Mutations in a nanobody modelled against a GIY-YIG nuclease family protein

The target is a GIY-YIG nuclease family protein from a Deltaproteobacteria bacterium, with the sequence: MAEGRKRGIYLLLLHLRGPRSIEVGRLGRREFRAGWYLYVGSGMGGVLGRIRRHLRKGKRLRWHIDYLTEVAEVKEVFVKEAEKGEECAVARSLEGELQVIEGFGSSDCRCRGHLFYHPYGEHLRQVSIRALGGGESLKPEEVV

The starting nanobody, numbered sequentially rather than by an antibody scheme, is: EVQLVESGGGLVQAGGSLRLSCVASGITFGDDLSAWYRQPPGNERDWVATIPKTTIEYADSVKGRFTVSRDNAKNTLYLQMNSLEPEDTATYYCWDLDYRIWGQGTLVTVSS

In silico complex, binder last:
């Protein structure tokens, strides 16, 4: 990815080593099982810059995803140049195929949620690639 | 027309075995990711097993008792279920990632 100002959508593949009870801002207390999570987001002011922010620890907690990234490890990022509506389109396409974390990351849209769970990482990884339908797969250390 | 059709469900006593089949038509399964799910009465659909090209993975509740296989010549995905327990009672569905489609389901009832 050559330019941090390109508009796009991204999927974060996260691993949570053990179960956690997390107070997720105004969403309230949620129980997270150990396993794998997929977060669907967008960066209309620069998708790479947004992803870099998600990879930092100890930041001021602003979005629902910030609470999760403090305790879960981002294992892979999938990114594609895209327009704003595509974030919700991808999230909606996943609602029938994955367990959704209700209300997570979706307070300003009609989706059930933008965070999804699966116990088997490779299953979730393959679903992520197909749902995005193109773009790049990056390890966290490759996001510069 | 693209379809997945499950069969092989029925009534079985605890400790028994069943073999479920999922036949694809209008598509070829190939080596892409497929999965079995089940939906217990009154509950949401639960993941059972995933069969990718390399490593098959099972939900903890069925490991050692269930086996997934694929017969590409017959365009069929199988779920062999052994040592069945009453909590295995559910409608079982197959699912294909390439076409993002579900079968219609086959009911398995395990009695005491």
């Amino acid at each position: 990815m050559a330019e941090g100002r390109k508009r796009g959508i991204y999927l974060l593949l996260l691993h949570l080593r053990g179960p956690r009870s997390i107070e997720v801002g105004r969403l309230g207390r949620r129980e997270f099982r150990a396993g794998w999570y997929l977060y669907v987001g967008s960066g209309m002011g620069g998708v790479l810059g947004r992803i870099r922010r998600h990879l930092r620890k100890g930041k001021r907690l602003r979005w629902h995803i910030d609470y999760l990234t403090e305790v879960a490890e981002v294992k892979e990022v999938f990114v594609k140049e895209a327009e704003k509506g595509e974030e919700c389109a991808v999230a909606r396409s996943l609602e029938g195929e994955l367990q959704v974390i209700e209300g997570f990351g979706s307070s300003d849209c009609r989706c059930r949620g933008h965070l999804f769970y699966h116990p088997y990482g490779e299953h979730l990884r393959q679903v992520s690639i197909r749902a995005l339908g193109g773009g790049e797969s990056l390890k966290p250390e490759e996001v510069v | 027309e693209v379809q997945l059709v499950e069969s092989g469900g029925g009534l079985v006593q605890a400790g028994g075995s069943l073999r479920l089949s999922c036949v694809a038509s209008g598509i070829t399964f190939g080596d892409d990711l497929s999965a079995w799910y089940r939906q217990p009465p009154g509950n949401e659909r639960d993941w059972v097993a995933t069969i990718p090209k390399t490593t098959i993975e099972y939900a903890d509740s069925v490991k050692g008792r269930f086996t997934v296989s694929r017969d590409n010549a017959k365009n069929t995905l199988y779920l062999q279920m052994n040592s069945l327990e009453p909590e295995d009672t559910a409608t079982y569905y197959c699912w294909d990632l390439d076409y993002r489609i579900w079968g219609q389901g086959t009911l398995v009832t395990v009695s005491s």

All structures and effects described here come from computation, and none from experiment.

The starting nanobody serves as the reference. The first design changes W to Y at position 95 and R to S at position 100, both in CDR3. W95 lies against the target's E97 and H123, while R100 forms a salt bridge with that E97 and hydrogen bonds to the side chain and backbone of target S93. The design ranks far lower and cannot be placed reliably on the target. Tyrosine offers a smaller ring, and serine lacks arginine's reach and charge, so either loss could matter.

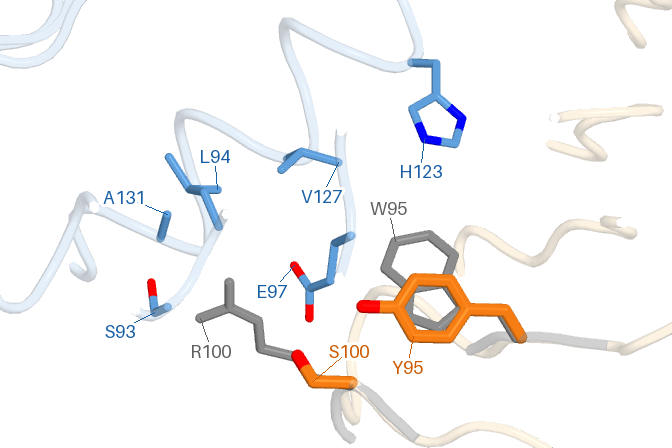
W to Y at position 95 and R to S at position 100, overlaid on the reference pose near target S93, E97 and H123, with old side chains gray, new ones orange and target residues blue. The close-ups each come from a single predicted structure, whose polar contacts are dashed; the description keeps to bonds found in a majority of the models.

The second design combines T to V at position 50 with R to K at position 100. In CDR2, T50 touches the target's Y120 and H123 and hydrogen bonds to the histidine; R100 engages target S93 and E97. Predicted binding is greatly reduced, and no dependable pose emerges. Both mutations look conservative, yet valine lacks threonine's hydroxyl, and lysine keeps the charge without the guanidinium group that can bond in several directions at once.

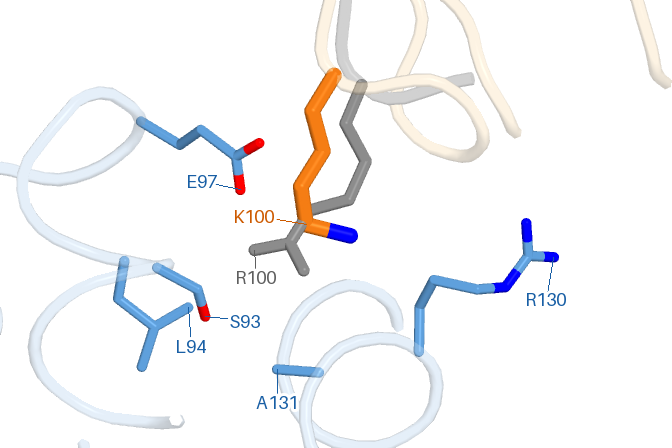
R to K at position 100, overlaid on the reference pose beside target S93, E97 and R130.

The third design makes only one change, R to L at position 100, again replacing the partner of target S93 and E97. It is expected to hurt severely, and the binding mode becomes uncertain. Here the effect belongs to a single position. Leucine can supply neither a salt bridge nor side-chain hydrogen bonds, which suggests that this site depends on arginine's polar head.

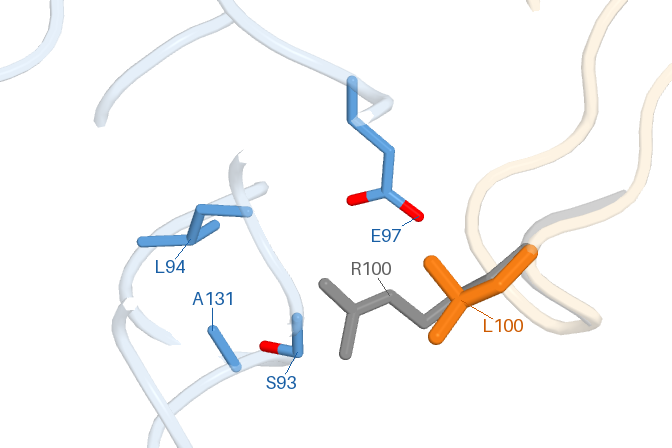
R to L at position 100, overlaid on the reference pose near target S93, L94 and E97.

Next come D to W at position 32 and L to E at position 97. D32, in CDR1, only grazes the target's R130, whereas L97, in CDR3, nestles against Q126, V127 and R130 of a target helix. This design ranks far below the reference, with no trustworthy placement. Glutamate might seem a good match for the arginine, but it would also bring a charge against the nonpolar valine. The bulky tryptophan cannot be excluded as a cause from this pair alone.

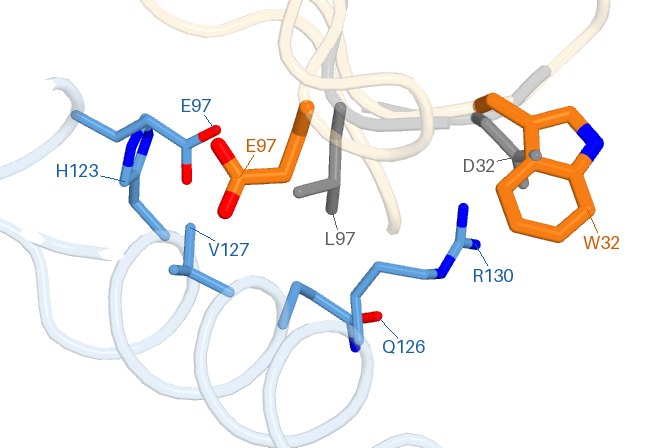
L to E at position 97 and D to W at position 32, overlaid on the reference pose near target Q126, V127 and R130.

The fifth design has A to N at position 35 and D to S at position 98. A35 makes slight contact with the target's H123, and D98 forms a salt bridge with target R130. Predicted binding is reduced, and the pose is in doubt. Serine gives up the charge pairing, while asparagine may crowd a space that suits alanine.

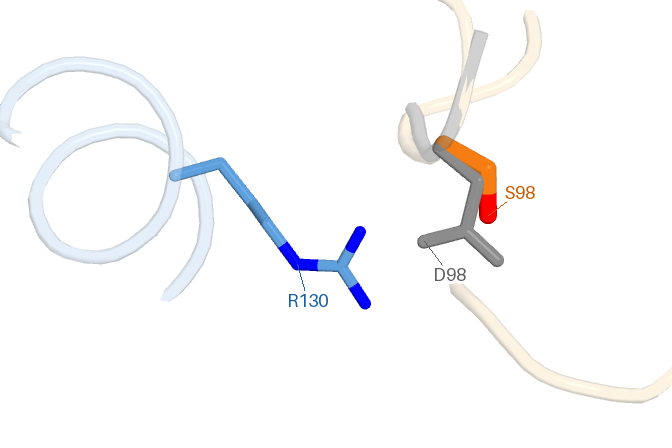
D to S at position 98, with target R130.

In the sixth design, D to W at position 32 accompanies E to I at position 57. D32 is at the fringe of the target's R130, and E57, in CDR2, rests on target Y120. Predicted binding is essentially unchanged, and the reference stays. W32 brushes target Q126 and R130, and I57 keeps the contact with Y120. Binder D98 gains a backbone hydrogen bond to R130, while binder T55 loses one to Y120. Position 57 appears not to need a charge. Tryptophan is also tolerated at position 32 here, which points toward the glutamate as the trouble in the fourth design.

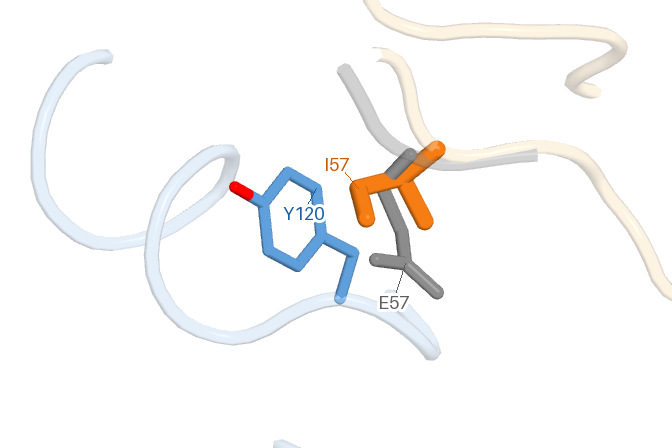
E to I at position 57, beside target Y120.

The seventh design pairs L to R at position 33 with T to V at position 50. L33, in CDR1, sits against the target's H123 and Q126, and T50 hydrogen bonds to the same histidine. The pair is expected to hurt badly, leaving no well-defined complex. A long, charged side chain may fit poorly in leucine's place, and valine again removes the hydroxyl, so the setting of H123 is probably disturbed.

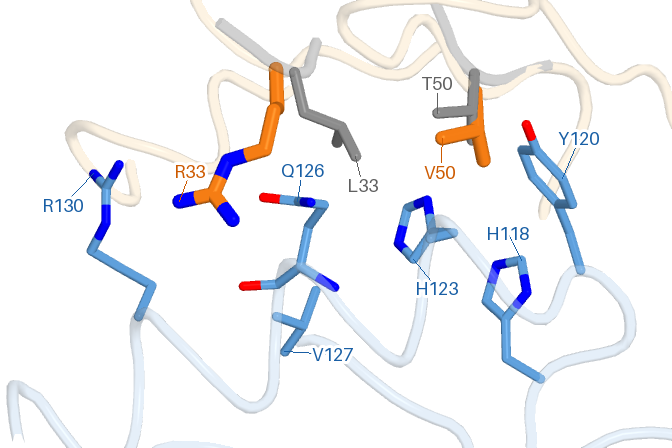
L to R at position 33 and T to V at position 50, overlaid on the reference pose around target Y120, H123 and Q126.

The eighth design introduces L to S at position 97 and R to Q at position 100. The leucine covers the target's Q126, V127 and R130, and the arginine links to target S93 and E97. Predicted binding falls sharply, without a settled pose. Serine would leave much of the helix patch uncovered, and glutamine, though able to hydrogen bond, is shorter than arginine and uncharged.

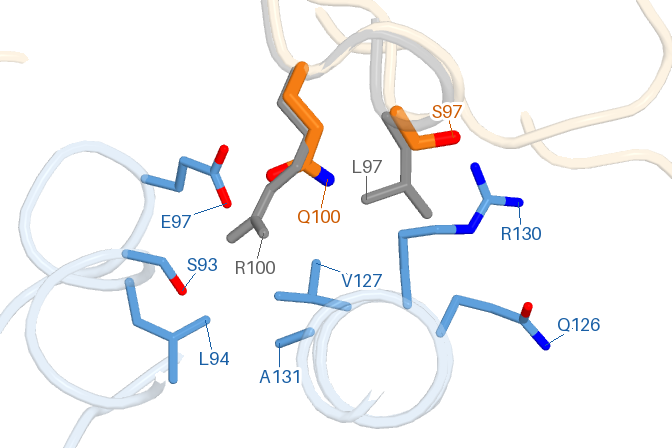
R to Q at position 100 and L to S at position 97, overlaid on the reference pose near target S93, E97, V127 and R130.

T to S at position 50 and R to Y at position 100 make up the ninth design. T50 contacts the target's Y120 and H123, and R100 its S93 and E97. The design ranks much lower, and its placement is unreliable. Serine retains the hydroxyl, but tyrosine cannot form the salt bridge. Since losing R100 was already costly by itself, this result says little about position 50.

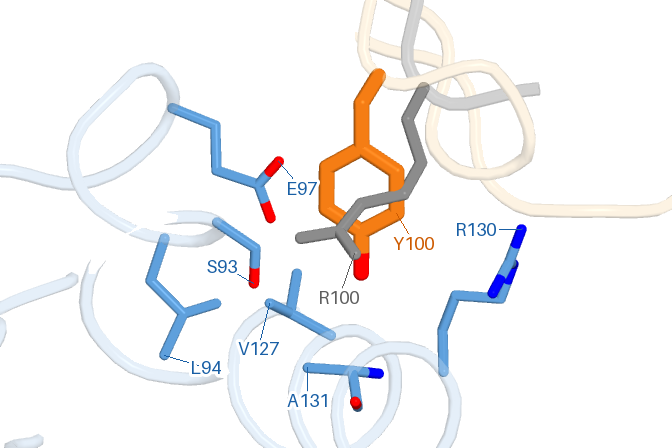
R to Y at position 100, near target S93, E97 and R130.

The tenth design changes L to D at position 33 and L to I at position 97. Both leucines touch the target's Q126, with L33 also meeting H123 and L97 meeting V127 and R130. Predicted binding is strongly reduced, and no convincing pose remains. Aspartate would put a charge into a packing site. Isoleucine stays nonpolar but branches nearer the backbone, which might also spoil the fit.

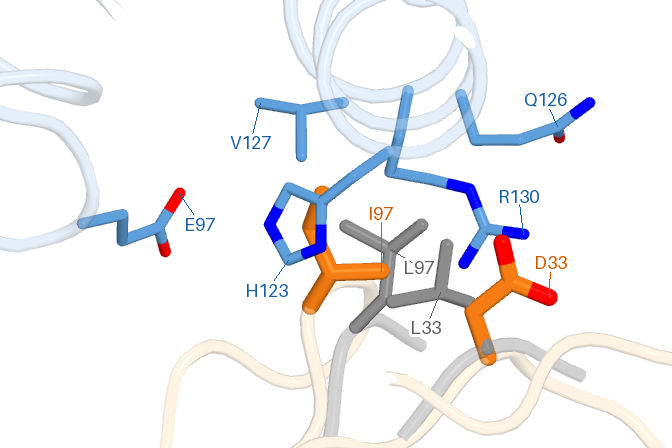
L to I at position 97 and L to D at position 33, overlaid on the reference pose near target H123, Q126 and V127.

The eleventh design carries E to Y at position 57 and W to K at position 95. E57 lies on the target's Y120, and W95 spans target E97 and H123. It ranks far lower, with an uncertain binding mode. Lysine could in principle pair with the target's glutamate, but it cannot reproduce the broad face of an indole ring. As position 57 has accepted a change before, the lysine is the likelier cause.

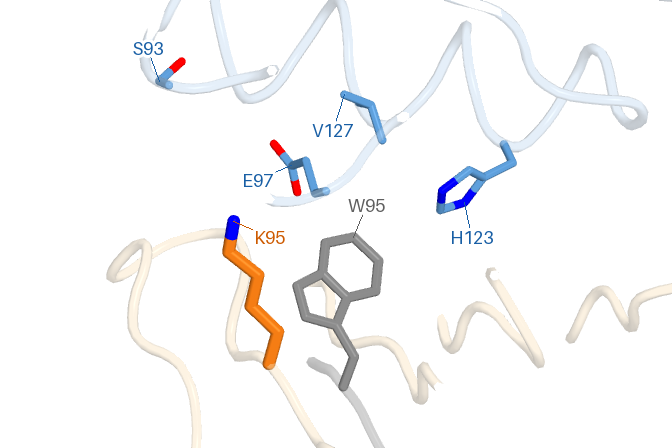
W to K at position 95, near target E97 and H123.

The twelfth design brings L to F at position 33 and A to S at position 35. L33 contacts the target's H123 and Q126, and A35 just reaches H123. These mutations are expected to hurt greatly, and the nanobody finds no dependable position. The old contacts offer no clear explanation, although the region may have little room for a rigid ring or an added hydroxyl.

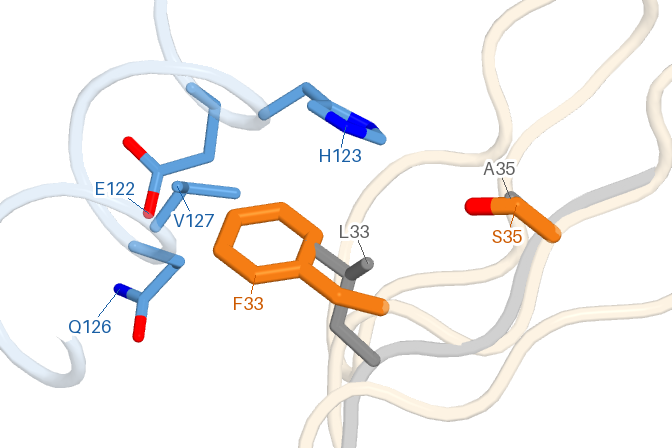
L to F at position 33 and A to S at position 35, overlaid on the reference pose near target H123 and Q126.

The thirteenth design changes just D to N at position 98, where the aspartate forms a salt bridge with the target's R130. Predicted binding is improved, and this design becomes the reference. N98 hydrogen bonds to R130, so the partnership survives without the charge. A neutral amide may cost less to strip of water than a carboxylate. The result also suggests that lost charge alone does not explain the fifth design, where serine's shorter reach or the mutation at position 35 may have mattered.

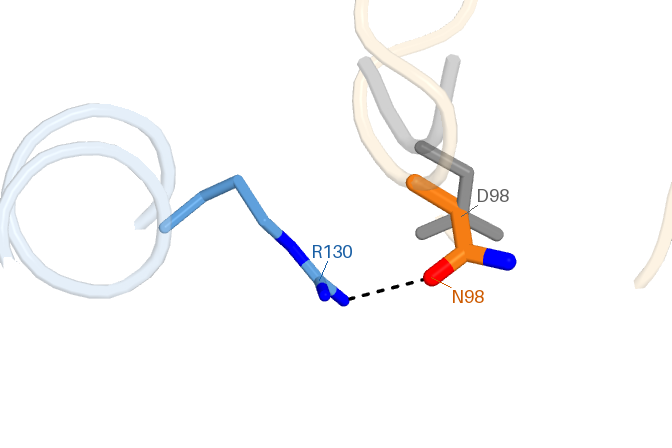
D to N at position 98, with target R130.

With N98 in place, the fourteenth design adds S to Q at position 34 and E to Y at position 57. S34 has no persistent contact with the target, and E57 rests on target Y120. The design ranks far higher, and both mutations enter the reference. Q34 still makes no lasting contact, while Y57 lies against Y120. That target tyrosine gains hydrogen bonds with the backbone of binder Y58 and with framework K63. Meanwhile, binder T50 no longer touches it, and binder Y37 loses a hydrogen bond to target H123. Better seating around Y120 is a plausible reason, though an indirect effect of Q34 is also possible. The result strengthens the suspicion against lysine in the eleventh design.

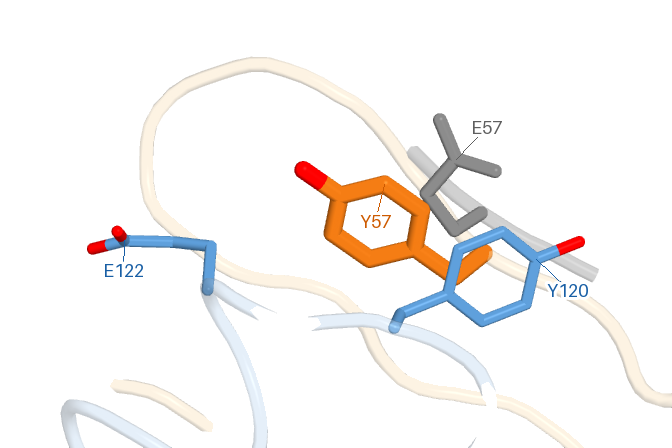
E to Y at position 57, near target Y120 and E122.

The fifteenth design applies Y to L at position 58 and L to E at position 97. The backbone of Y58 hydrogen bonds to the target's Y120, and L97 covers target Q126, V127 and R130. It ranks far below the new reference and has no reliable pose. Leucine could in principle keep a backbone bond, so suspicion again falls on a charge in the helix patch, although the two mutations are not separated.

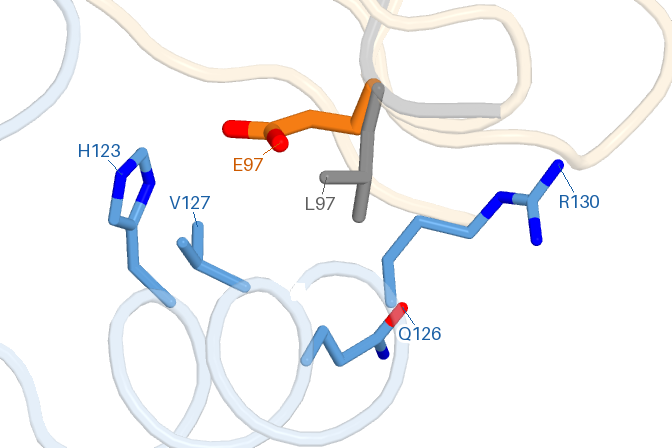
L to E at position 97, overlaid on the reference pose near target Q126, V127 and R130.

The sixteenth design changes P to L at position 52 and Y to M at position 57, both in CDR2. P52 makes no sustained contact with the target, and Y57 touches target Y120. The pair is expected to help, and both mutations are kept. L52 now reaches target Q126, while M57 preserves the contact with Y120. The added packing may account for the gain, but methionine's flexible fit could contribute too, and an aromatic ring seems unnecessary at position 57.

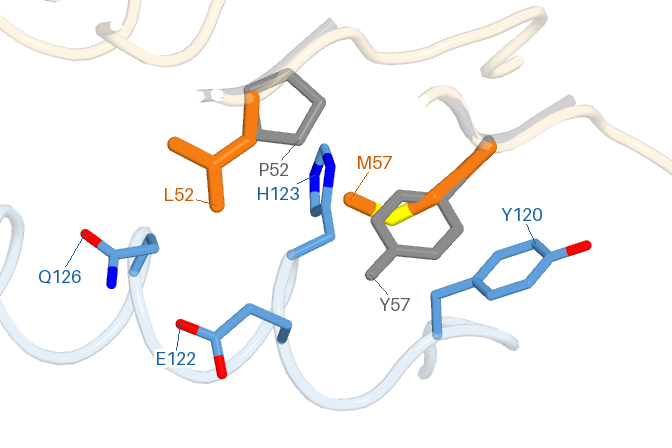
Y to M at position 57 and P to L at position 52, near target Y120, H123 and Q126.

This last design is the best overall, ranking far higher than the start and having a confidently predicted interface. It carries Q34, L52, M57 and N98, and its sequence is: EVQLVESGGGLVQAGGSLRLSCVASGITFGDDLQAWYRQPPGNERDWVATILKTTIMYADSVKGRFTVSRDNAKNTLYLQMNSLEPEDTATYYCWDLNYRIWGQGTLVTVSS

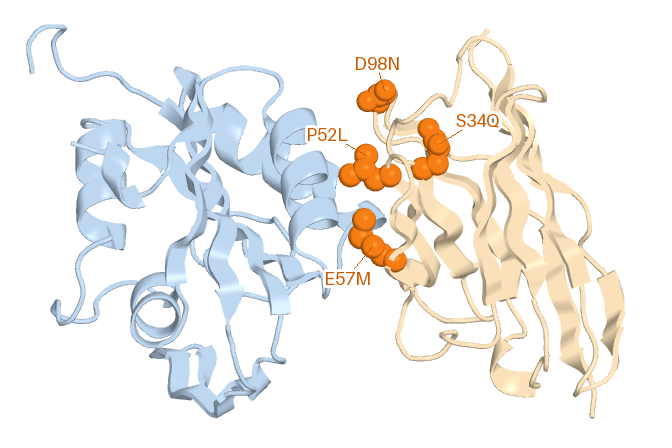
The whole final complex, with the target pale blue, the nanobody pale orange and the side chains that differ from the start as orange spheres.

The predictions favor a binder that keeps arginine at position 100, facing the target's S93 and E97. This is the clearest requirement, since leucine alone is very costly and every other replacement appears in a design that ranks far lower. They also favor keeping W95 against target E97, L97 on target Q126, V127 and R130, and L33 and T50 around target H123, with a small A35 nearby. The evidence for these comes only from paired mutations. Charges at the packing positions 33, 95 and 97 look best avoided, and even conservative swaps in this core warrant caution.

The predicted room for improvement lies around that core. Neutral asparagine is preferred to aspartate at position 98, and the best design uses leucine at position 52 to reach target Q126. It surrounds target Y120 with framework W47, an uncharged packing side chain at position 57, and hydrogen bonds from K63 and the backbone of Y58.